# Nanobody substitutions against a ribonuclease P protein

The target was the ribonuclease P protein component from Rhodospirillales.

Target sequence: MAMPGARLTRRADYLRVAATRKKAATGGLILQAAPMNPSALSSDPSPAPSFRIGYTCSRKVGNAVARNRARRRLKEAAARLFAHARPGYDYVLIGRSETVSRPFAQLLADLKAALEKLGLYCESEPCPTAGKPS

Starting nanobody binder, numbered sequentially along its chain: EVQLVESGGGLVQAGGSLGLSCSASGLIVRINPVGWYRQAPGKQREFVARIFVDDSTYYADTVKGRFTISRDNAKNTVYLQMNSLKPEDTAVYYCSSSDYRNRGYWGQGTLVTVSS

Backbone model:
């Protein structure tokens, strides 16, 4: 399944998103979100992405194998749900130790709940925006 | 499929004004920021202006204060109002957007010629 949005890659963007008040912790993951920074996109000749997604798995998750597995599972969860994510934001999904082994259906429910808690989940797919086509 | 159609280009005298439209159909209007870009003969395409879903905007330094990007949700259309036009604004103007999978879409472009 193709990954939604663009990848958040710069450390400065991860730090900016981490400073946000928009975060939600669940059993299987933590979600942080911040509005995309127009200045960070100002020199890019490419079209602006709908949203950007970053993934963080620290040593708290486990060893390198556990971190790689957790990261893969977070990416799969995003691939399933981020058509429902509000556009215009940078998102960071943070792995936890339970990300590695939590039943995938529960991990999806965690991500949906986190998006809902932050007011960033849209029932319609793709997420409606101002200027909706018919 | 996603389509973007620019219109409103033409010939205008230096110091004049011109309004461009980008009419969208398909998925892009539902979820994506929209940008205007331009390409002058013999030059690389450059960013002009961008509007985000929350109506925040950003402009290239060369057009700031002269150009205004806006959106009309009822018409599924993005506009670029160009005032105080200069000969160096002569270019083909494109609108562009990405879908939620980061696939880029471009219109065919509309030519703006600013005569001195």
């Amino acid at each position: 399944m193709a990954m939604p949005g663009a990848r958040l890659t710069r450390r400065a963007d991860y730090l900016r998103v981490a400073a946000t008040r928009k975060k939600a912790a669940t059993g299987g993951l933590i979600l942080q979100a911040a509005p995309m920074n127009p200045s960070a996109l100002s020199s890019d000749p490419s079209p602006a992405p709908s949203f950007r997604i970053g993934y963080t798995c620290s040593r708290k998750v486990g060893n390198a194998v556990a971190r790689n597995r957790a990261r893969r599972r977070l990416k799969e969860a995003a691939a399933r749900l981020f058509a429902h994510a509000r556009p215009g934001y940078d998102y960071v999904l943070i792995g936890r130790s339970e990300t590695v082994s939590r039943p995938f259906a529960q991990l999806l429910a965690d991500l949906k709940a986190a998006l809902e808690k932050l007011g960033l989940y849209c029932e319609s797919e793709p997420c409606p925006t101002a200027g909706k086509p018919s | 499929e996603v389509q973007l159609v620019e219109s409103g280009g033409g010939l205008v005298q230096a110091g004049g004004s011109l309004g461009l439209s980008c009419s969208a159909s398909g998925l892009i209007v539902r979820i994506n920021p929209v940008g205007w870009y331009r390409q002058a003969p013999g030059k690389q395409r450059e960013f002009v202006a961008r509007i985000f879903v929350d109506d925040s905007t950003y402009y290239a330094d060369t057009v700031k204060g002269r150009f205004t990007i806006s959106r009309d949700n009822a018409k599924n259309t993005v506009y670029l109002q160009m005032n105080s036009l200069k000969p160096e604004d002569t270019a083909v103007y494109y609108c562009s957007s990405s879908d939620y999978r980061n696939r880029g879409y471009w219109g065919q472009g509309t030519l703006v010629t600013v005569s001195s």

All structures and binding effects described here were computed, and none was measured.

## Variant 1: I31D and Y58F

The binder substitutions I31D in CDR1 and Y58F in CDR2 were predicted to leave binding essentially unchanged. One added a charge and the other removed a hydroxyl, but neither this variant nor the start could be placed reliably on the target, so no contacts could be compared. The start remained the running best.

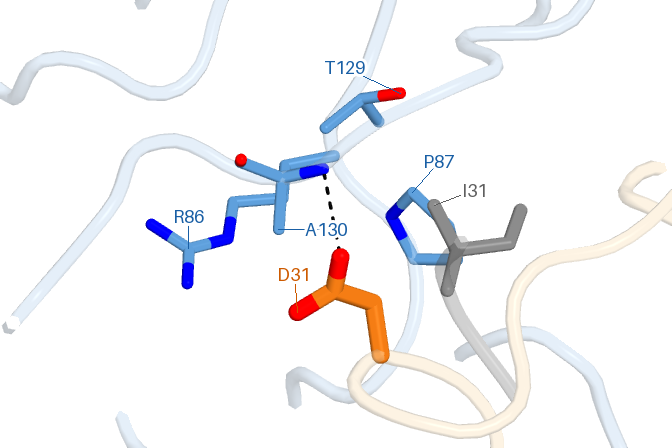
I31D near target Arg86 and Pro87, with the old binder overlaid on the new pose, the old side chain gray, the new one orange and target residues blue. Here and below, any dashes link polar atoms that lie close in one sampled model; some don't hold up in repeat predictions, and the text doesn't count them.

## Variant 2: R30K and P33I

Together, R30K and P33I in CDR1 were predicted to strengthen binding. A credible pose emerged, with binder Ile33 resting against target Met36, Ala48 and Gly88, while Lys30 made no lasting contact. Isoleucine's branched hydrocarbon plausibly suited this nonpolar patch, although neither substitution was tested alone. Both were carried forward as the running best.

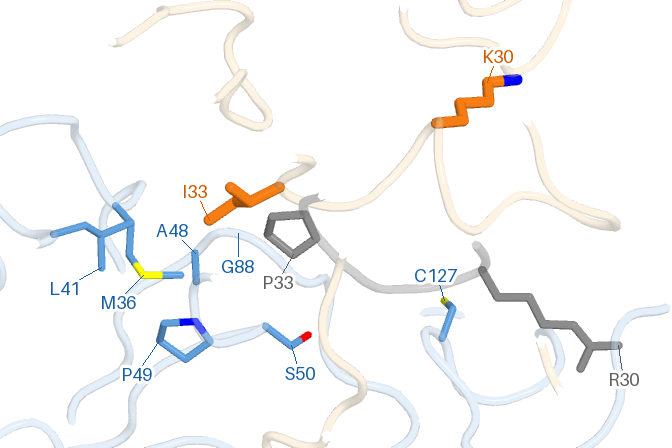
P33I and R30K, shown with target Met36, Ala48 and Gly88.

## Variant 3: D99P and Y100S

The calculation strongly disfavored D99P with Y100S, both in CDR3. Binder Asp99 had touched target Thr129, while Tyr100 had formed a backbone-to-backbone hydrogen bond with target Gly5 and lain against Phe51, Ala83 and Pro126. The variant had no dependable pose. Losing the aromatic ring or constraining the loop with proline could each have been responsible.

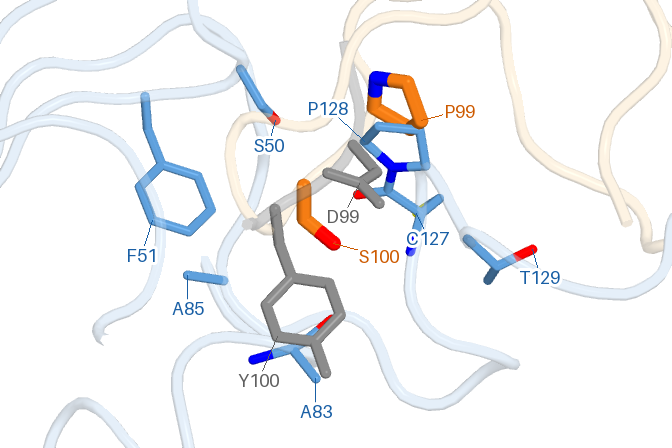
Y100S and D99P overlaid on the earlier design's pose, near target Phe51, Ala83 and Thr129.

## Variant 4: Y100F

On its own, Y100F was expected neither to help nor to hurt. Binder Phe100 kept the backbone bond to target Gly5 and the contacts with Phe51 and helical Ala83, losing only Pro126. The hydroxyl therefore seemed dispensable as long as the ring remained. The running best kept tyrosine.

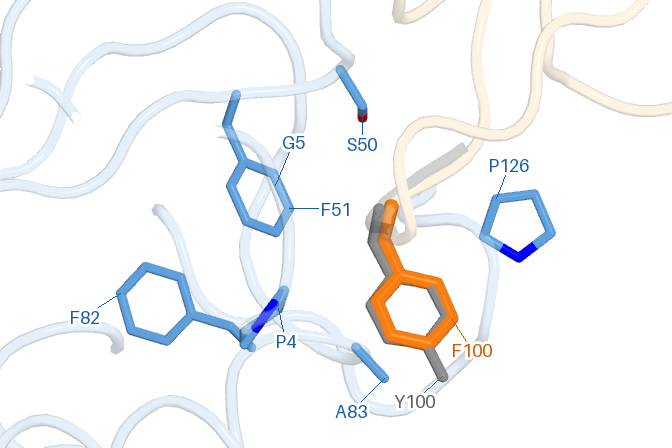
Y100F among target Gly5, Phe51, Ala83 and Pro126.

## Variant 5: F52Y and Y105W

Combining F52Y in CDR2 with Y105W in CDR3 was predicted to diminish binding sharply. Binder Phe52 had nestled against target Met36, Asn37, Pro38 and Leu41, and Tyr105 had touched target Ala130. With both aromatic side chains enlarged, no convincing pose remained, leaving it unclear which was harder to accommodate.

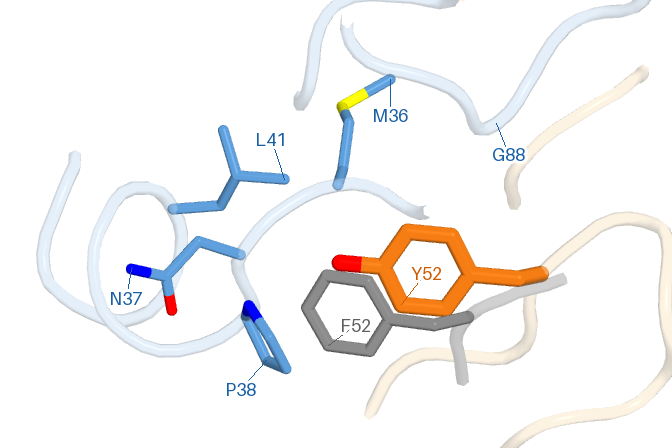
F52Y beside target Met36, Asn37, Pro38 and Leu41.

## Variant 6: I28T

The CDR1 substitution I28T was predicted to boost binding. Binder Ile28 had only grazed target Pro128, and the smaller, more polar threonine made no persistent contact. Elsewhere, binder Arg50 gained a hydrogen bond to the backbone of target Asp44, so the benefit may have been indirect. This variant became the running best.

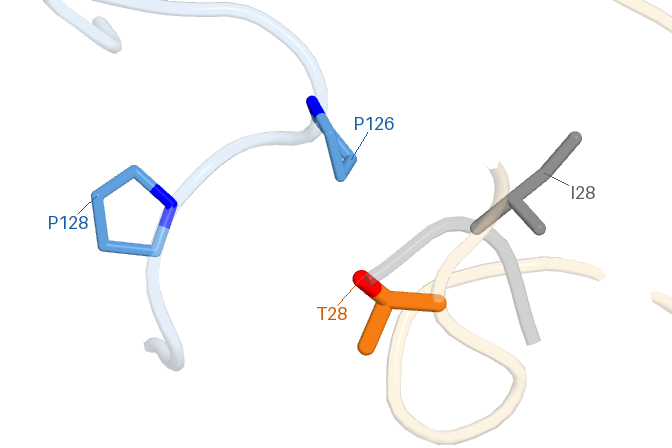
I28T near target Pro126 and Pro128.

## Variant 7: I33F and Y100I

The pairing of I33F and Y100I was expected to hurt greatly. Binder Ile33 had fitted against target Met36, Ala48 and Gly88, and Tyr100 against target Phe51 and Ala83, but the variant could not be positioned with confidence. Phenylalanine may have crowded the first site, or isoleucine may have been a poor replacement for a flat ring at the second.

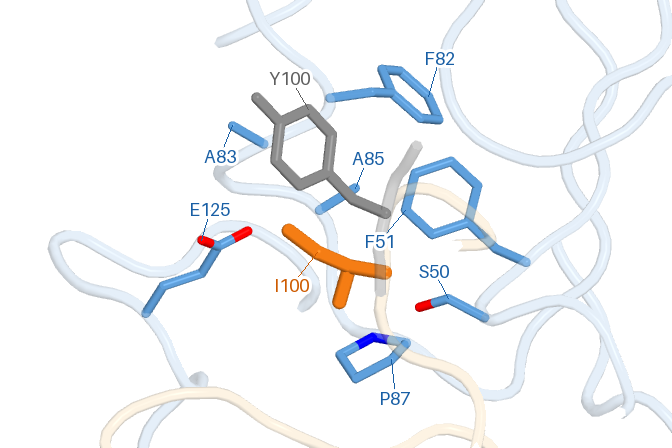
Y100I overlaid on the earlier design's pose, near target Phe51, Phe82 and Ala83.

## Variant 8: T28M and S98V

T28M in CDR1 with S98V in CDR3 was heavily disfavored by the calculation, and no reliable pose was found. Binder Thr28 had lacked a regular partner, whereas Ser98 had hydrogen-bonded to the backbone of target Ala48 and touched Pro49. Valine has no hydroxyl to offer a backbone, which made it the likelier cause, though methionine could not be excluded.

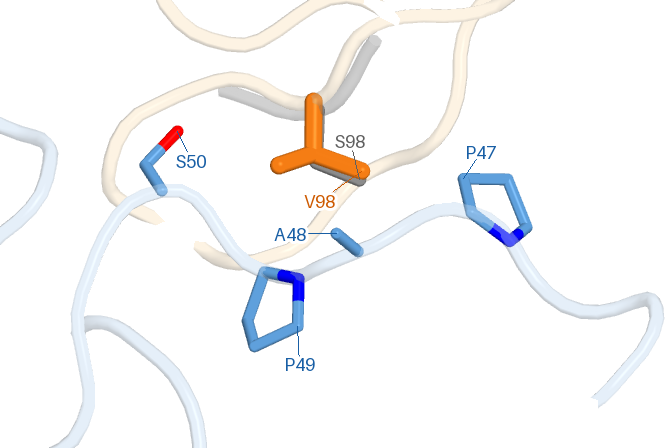
S98V beside target Pro47, Ala48, Pro49 and Ser50.

## Variant 9: D54G

In CDR2, D54G was predicted to weaken binding substantially. Binder Asp54 had merely brushed target Pro35 and Met36, and glycine held no contact. The losses spread further: binder Ile33 left target Gly88, Phe52 left target Met36, and Ser56 left target Pro38. Glycine's flexibility may have loosened the loop that positioned these contacts.

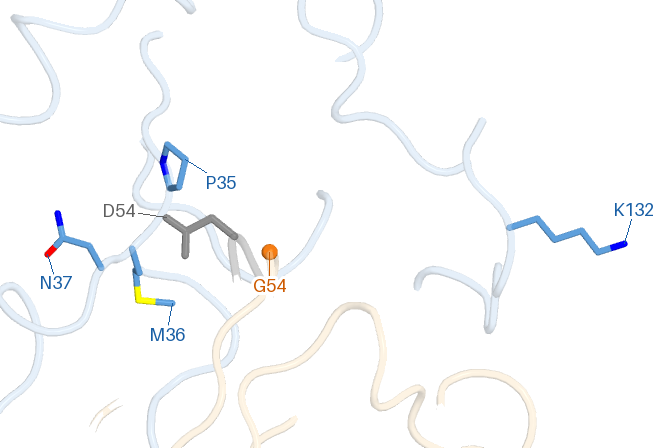
D54G near target Pro35, Met36 and Asn37.

## Variant 10: N32T and Y100V

Making N32T in CDR1 alongside Y100V was predicted to diminish binding greatly. Binder Thr32 lost asparagine's contact with target Pro87. Val100 touched target Pro87 and Pro126 in place of Gly5, Phe51 and Ala83. Binder Asp99 gained a backbone hydrogen bond to target Ser50, but Ile33 parted from target Gly88. Valine apparently could not fill the ring's site, although N32T may have shared the blame.

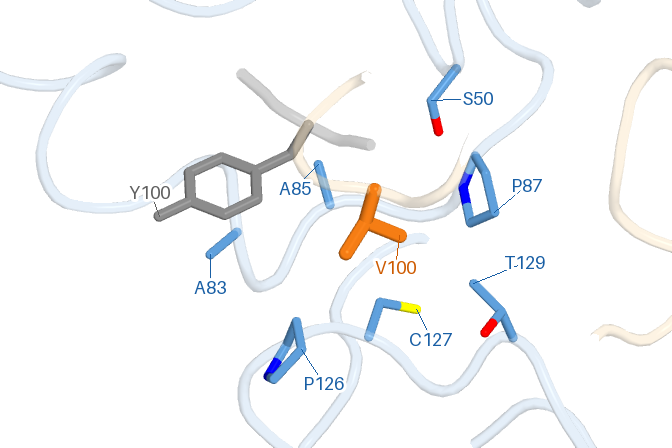
Y100V with target Ser50, Ala83, Pro87 and Pro126.

## Variant 11: V53S

The calculation strongly disfavored V53S in CDR2. Binder Val53 had sat against target Gly88, and with serine the model found no trustworthy pose. Glycine lets a nonpolar side chain approach the backbone closely, and the smaller, polar serine probably could not cover that spot as well.

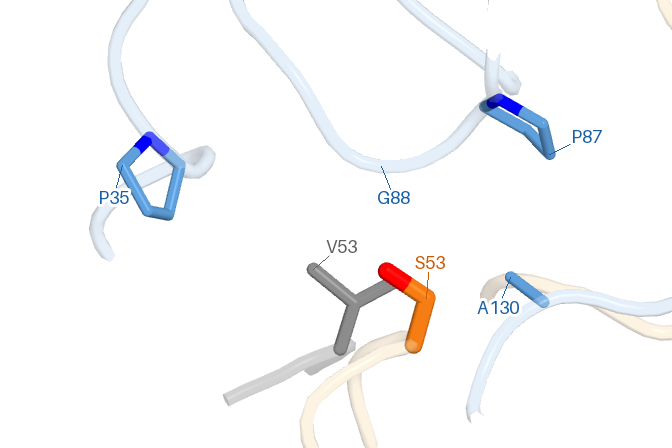
V53S near target Pro35, Pro87 and Gly88.

## Variant 12: R101Y

R101Y in CDR3 was expected to hurt considerably. Binder Arg101 had scarcely reached target Gly5, whereas tyrosine met target Ala2, Met3 and Pro133. Binder Tyr100 also gained contacts with target Pro4 and Phe82 and a hydrogen bond to the Ala83 backbone, while Ile33 lost target Gly88. Contacts at the target's chain ends, which are often mobile, may have been poor compensation for disturbing the central patch.

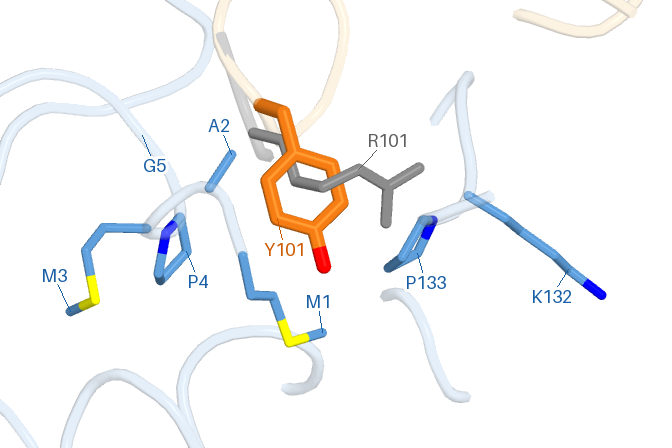
R101Y with target Ala2, Met3, Gly5 and Pro133.

## Variant 13: F52Y

Tested alone, F52Y was predicted to weaken binding. Binder Tyr52 touched the same target residues as phenylalanine, namely Met36, Asn37, Pro38 and Leu41, so the contacts did not explain the decline. One possibility was the cost of bringing a hydroxyl into a largely nonpolar site without a hydrogen-bond partner.

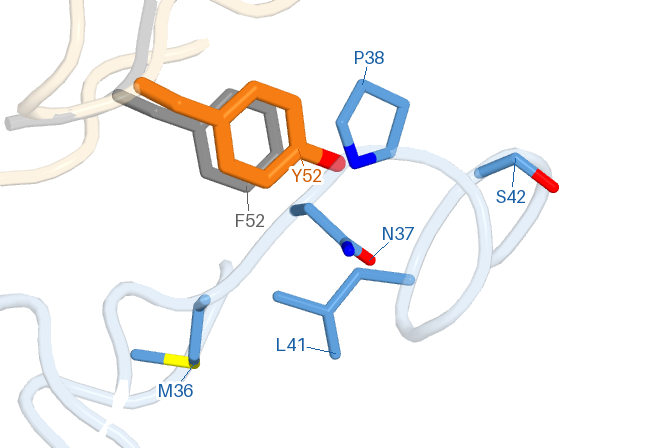
F52Y with target Met36, Asn37, Pro38, Leu41 and Ser42.

## Variant 14: Y58N and G104P

Y58N in CDR2 together with G104P in CDR3 was favored by the calculation. Binder Asn58 kept tyrosine's contact with target Pro38 but not its hydrogen bond to Ser43. Pro104 settled against target Pro47, which glycine had only skimmed. Binder framework residue Tyr37 also reached target Pro47, giving up a hydrogen bond to the Ser46 backbone. Proline may have added nonpolar surface and stiffened CDR3, but its effect was not isolated. Both substitutions entered the running best.

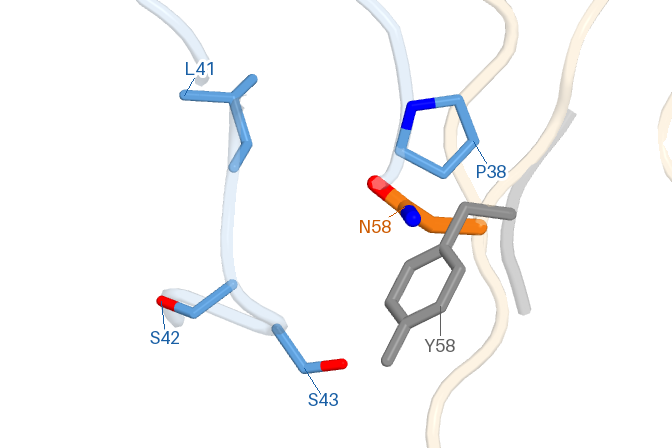
Y58N near target Pro38, Leu41, Ser42 and Ser43.

## Variant 15: D54L and R103V

D54L in CDR2 and R103V in CDR3 were jointly expected to hurt. Binder Leu54 leaned on target Pro35, replacing aspartate's faint contacts with Pro35, Met36 and Asn37. Position 103 had no stable partner before or after, and binder Arg50 gained a hydrogen bond to the target Leu41 backbone. These contacts offered no clear explanation, though aspartate may have supported the loop's shape better than either leucine or glycine.

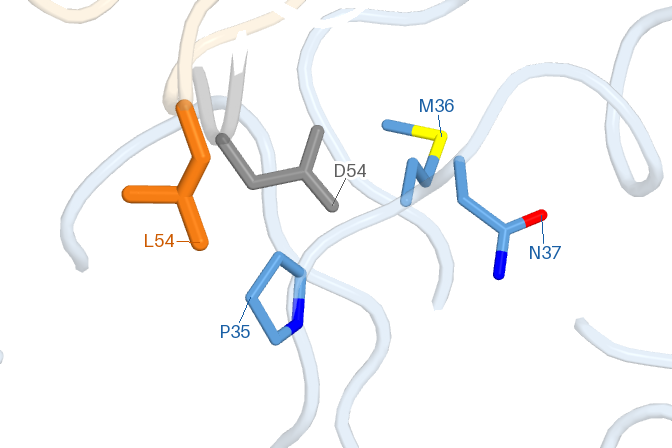
D54L beside target Pro35, Met36 and Asn37.

## Variant 16: I31L and F52S

With I31L and F52S, binding was predicted to weaken markedly. Binder Ile31 had contacted target Arg86 and Pro87, but leucine touched Pro128 instead. Ser52 hydrogen-bonded to the target Met36 backbone and kept Pro38, losing Asn37 and Leu41.

Binder Tyr37 regained its bond to the target Ser46 backbone, and binder Arg50 and Asn58 reached target Pro38 and Ser39, respectively, but Ile33 again lost target Gly88. The new hydrogen bonds apparently could not replace the lost packing, although the two substitutions' shares were unknown.

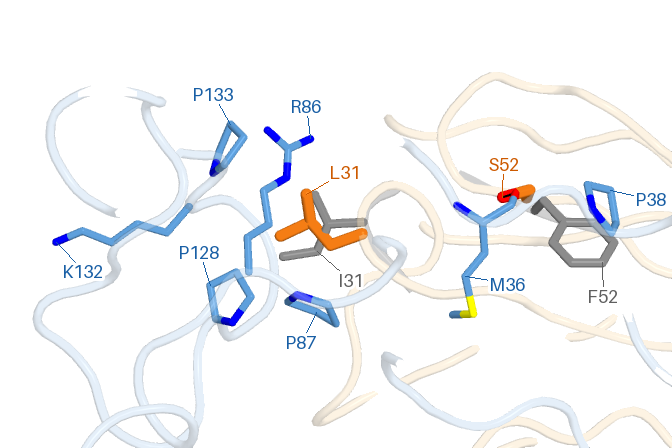
I31L and F52S with target Met36, Pro38, Arg86, Pro87 and Pro128.

## Variant 17: S96I and Y105F

The CDR3 pair S96I and Y105F was predicted to make little difference to binding. Binder Ile96 made fuller contact with target Pro47 than serine had, while position 105 remained without a consistent partner. Binder Tyr37 gained hydrogen bonds to the backbone of target Pro45 and Ser46, but Phe47 lost target Ser43 and Arg50 lost its bond to target Ser42. Gains and losses may have cancelled, and the running best was retained.

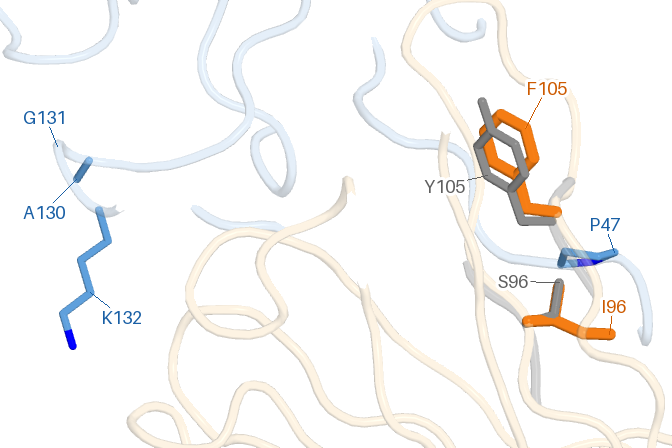
S96I and Y105F with target Pro47, Ala130, Gly131 and Lys132.

## The overall best design

Variant 14 was the overall best, carrying I28T, R30K, P33I, Y58N and G104P. It was predicted to bind far better than the start, with moderate confidence in the modelled interface.

Final sequence: EVQLVESGGGLVQAGGSLGLSCSASGLTVKINIVGWYRQAPGKQREFVARIFVDDSTNYADTVKGRFTISRDNAKNTVYLQMNSLKPEDTAVYYCSSSDYRNRPYWGQGTLVTVSS

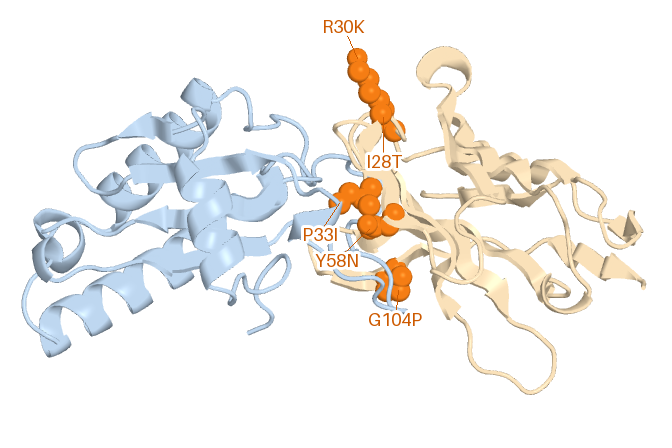
The final complex, with the target pale blue, the binder pale orange and side chains that differ from the start as orange spheres.

## What the predictions favor for this target

The predictions favored close nonpolar contact around target Met36, Ala48 and Gly88, supplied by binder Ile33 and Val53, with Ile31 and Asn32 against neighboring target Pro87. Several strongly disfavored variants lost the contact between Ile33 and Gly88, suggesting that it marked a well-seated binder.

Aromatic rings suited two sites. Binder position 52 favored phenylalanine over tyrosine against target Met36, Asn37, Pro38 and Leu41. Position 100 accepted tyrosine or phenylalanine against target Phe51 and Ala83, with its backbone bonded to target Gly5.

The target loop from Ser42 to Pro49 offered backbone hydrogen bonds to binder Arg50 and Ser98. Its Pro47 met binder Tyr37, Pro104 and Trp106, suiting side chains with rings. At the periphery, threonine was favored over isoleucine at binder position 28.

The calculations argued against serine at binder position 53, glycine at 54 and tyrosine at 101. Nonaromatic residues at 52 or 100, a larger one at 33 and valine at 98 also looked best avoided, although that evidence came only from paired substitutions. Overall, the predictions favored preserving the central packing over adding contacts at the edges.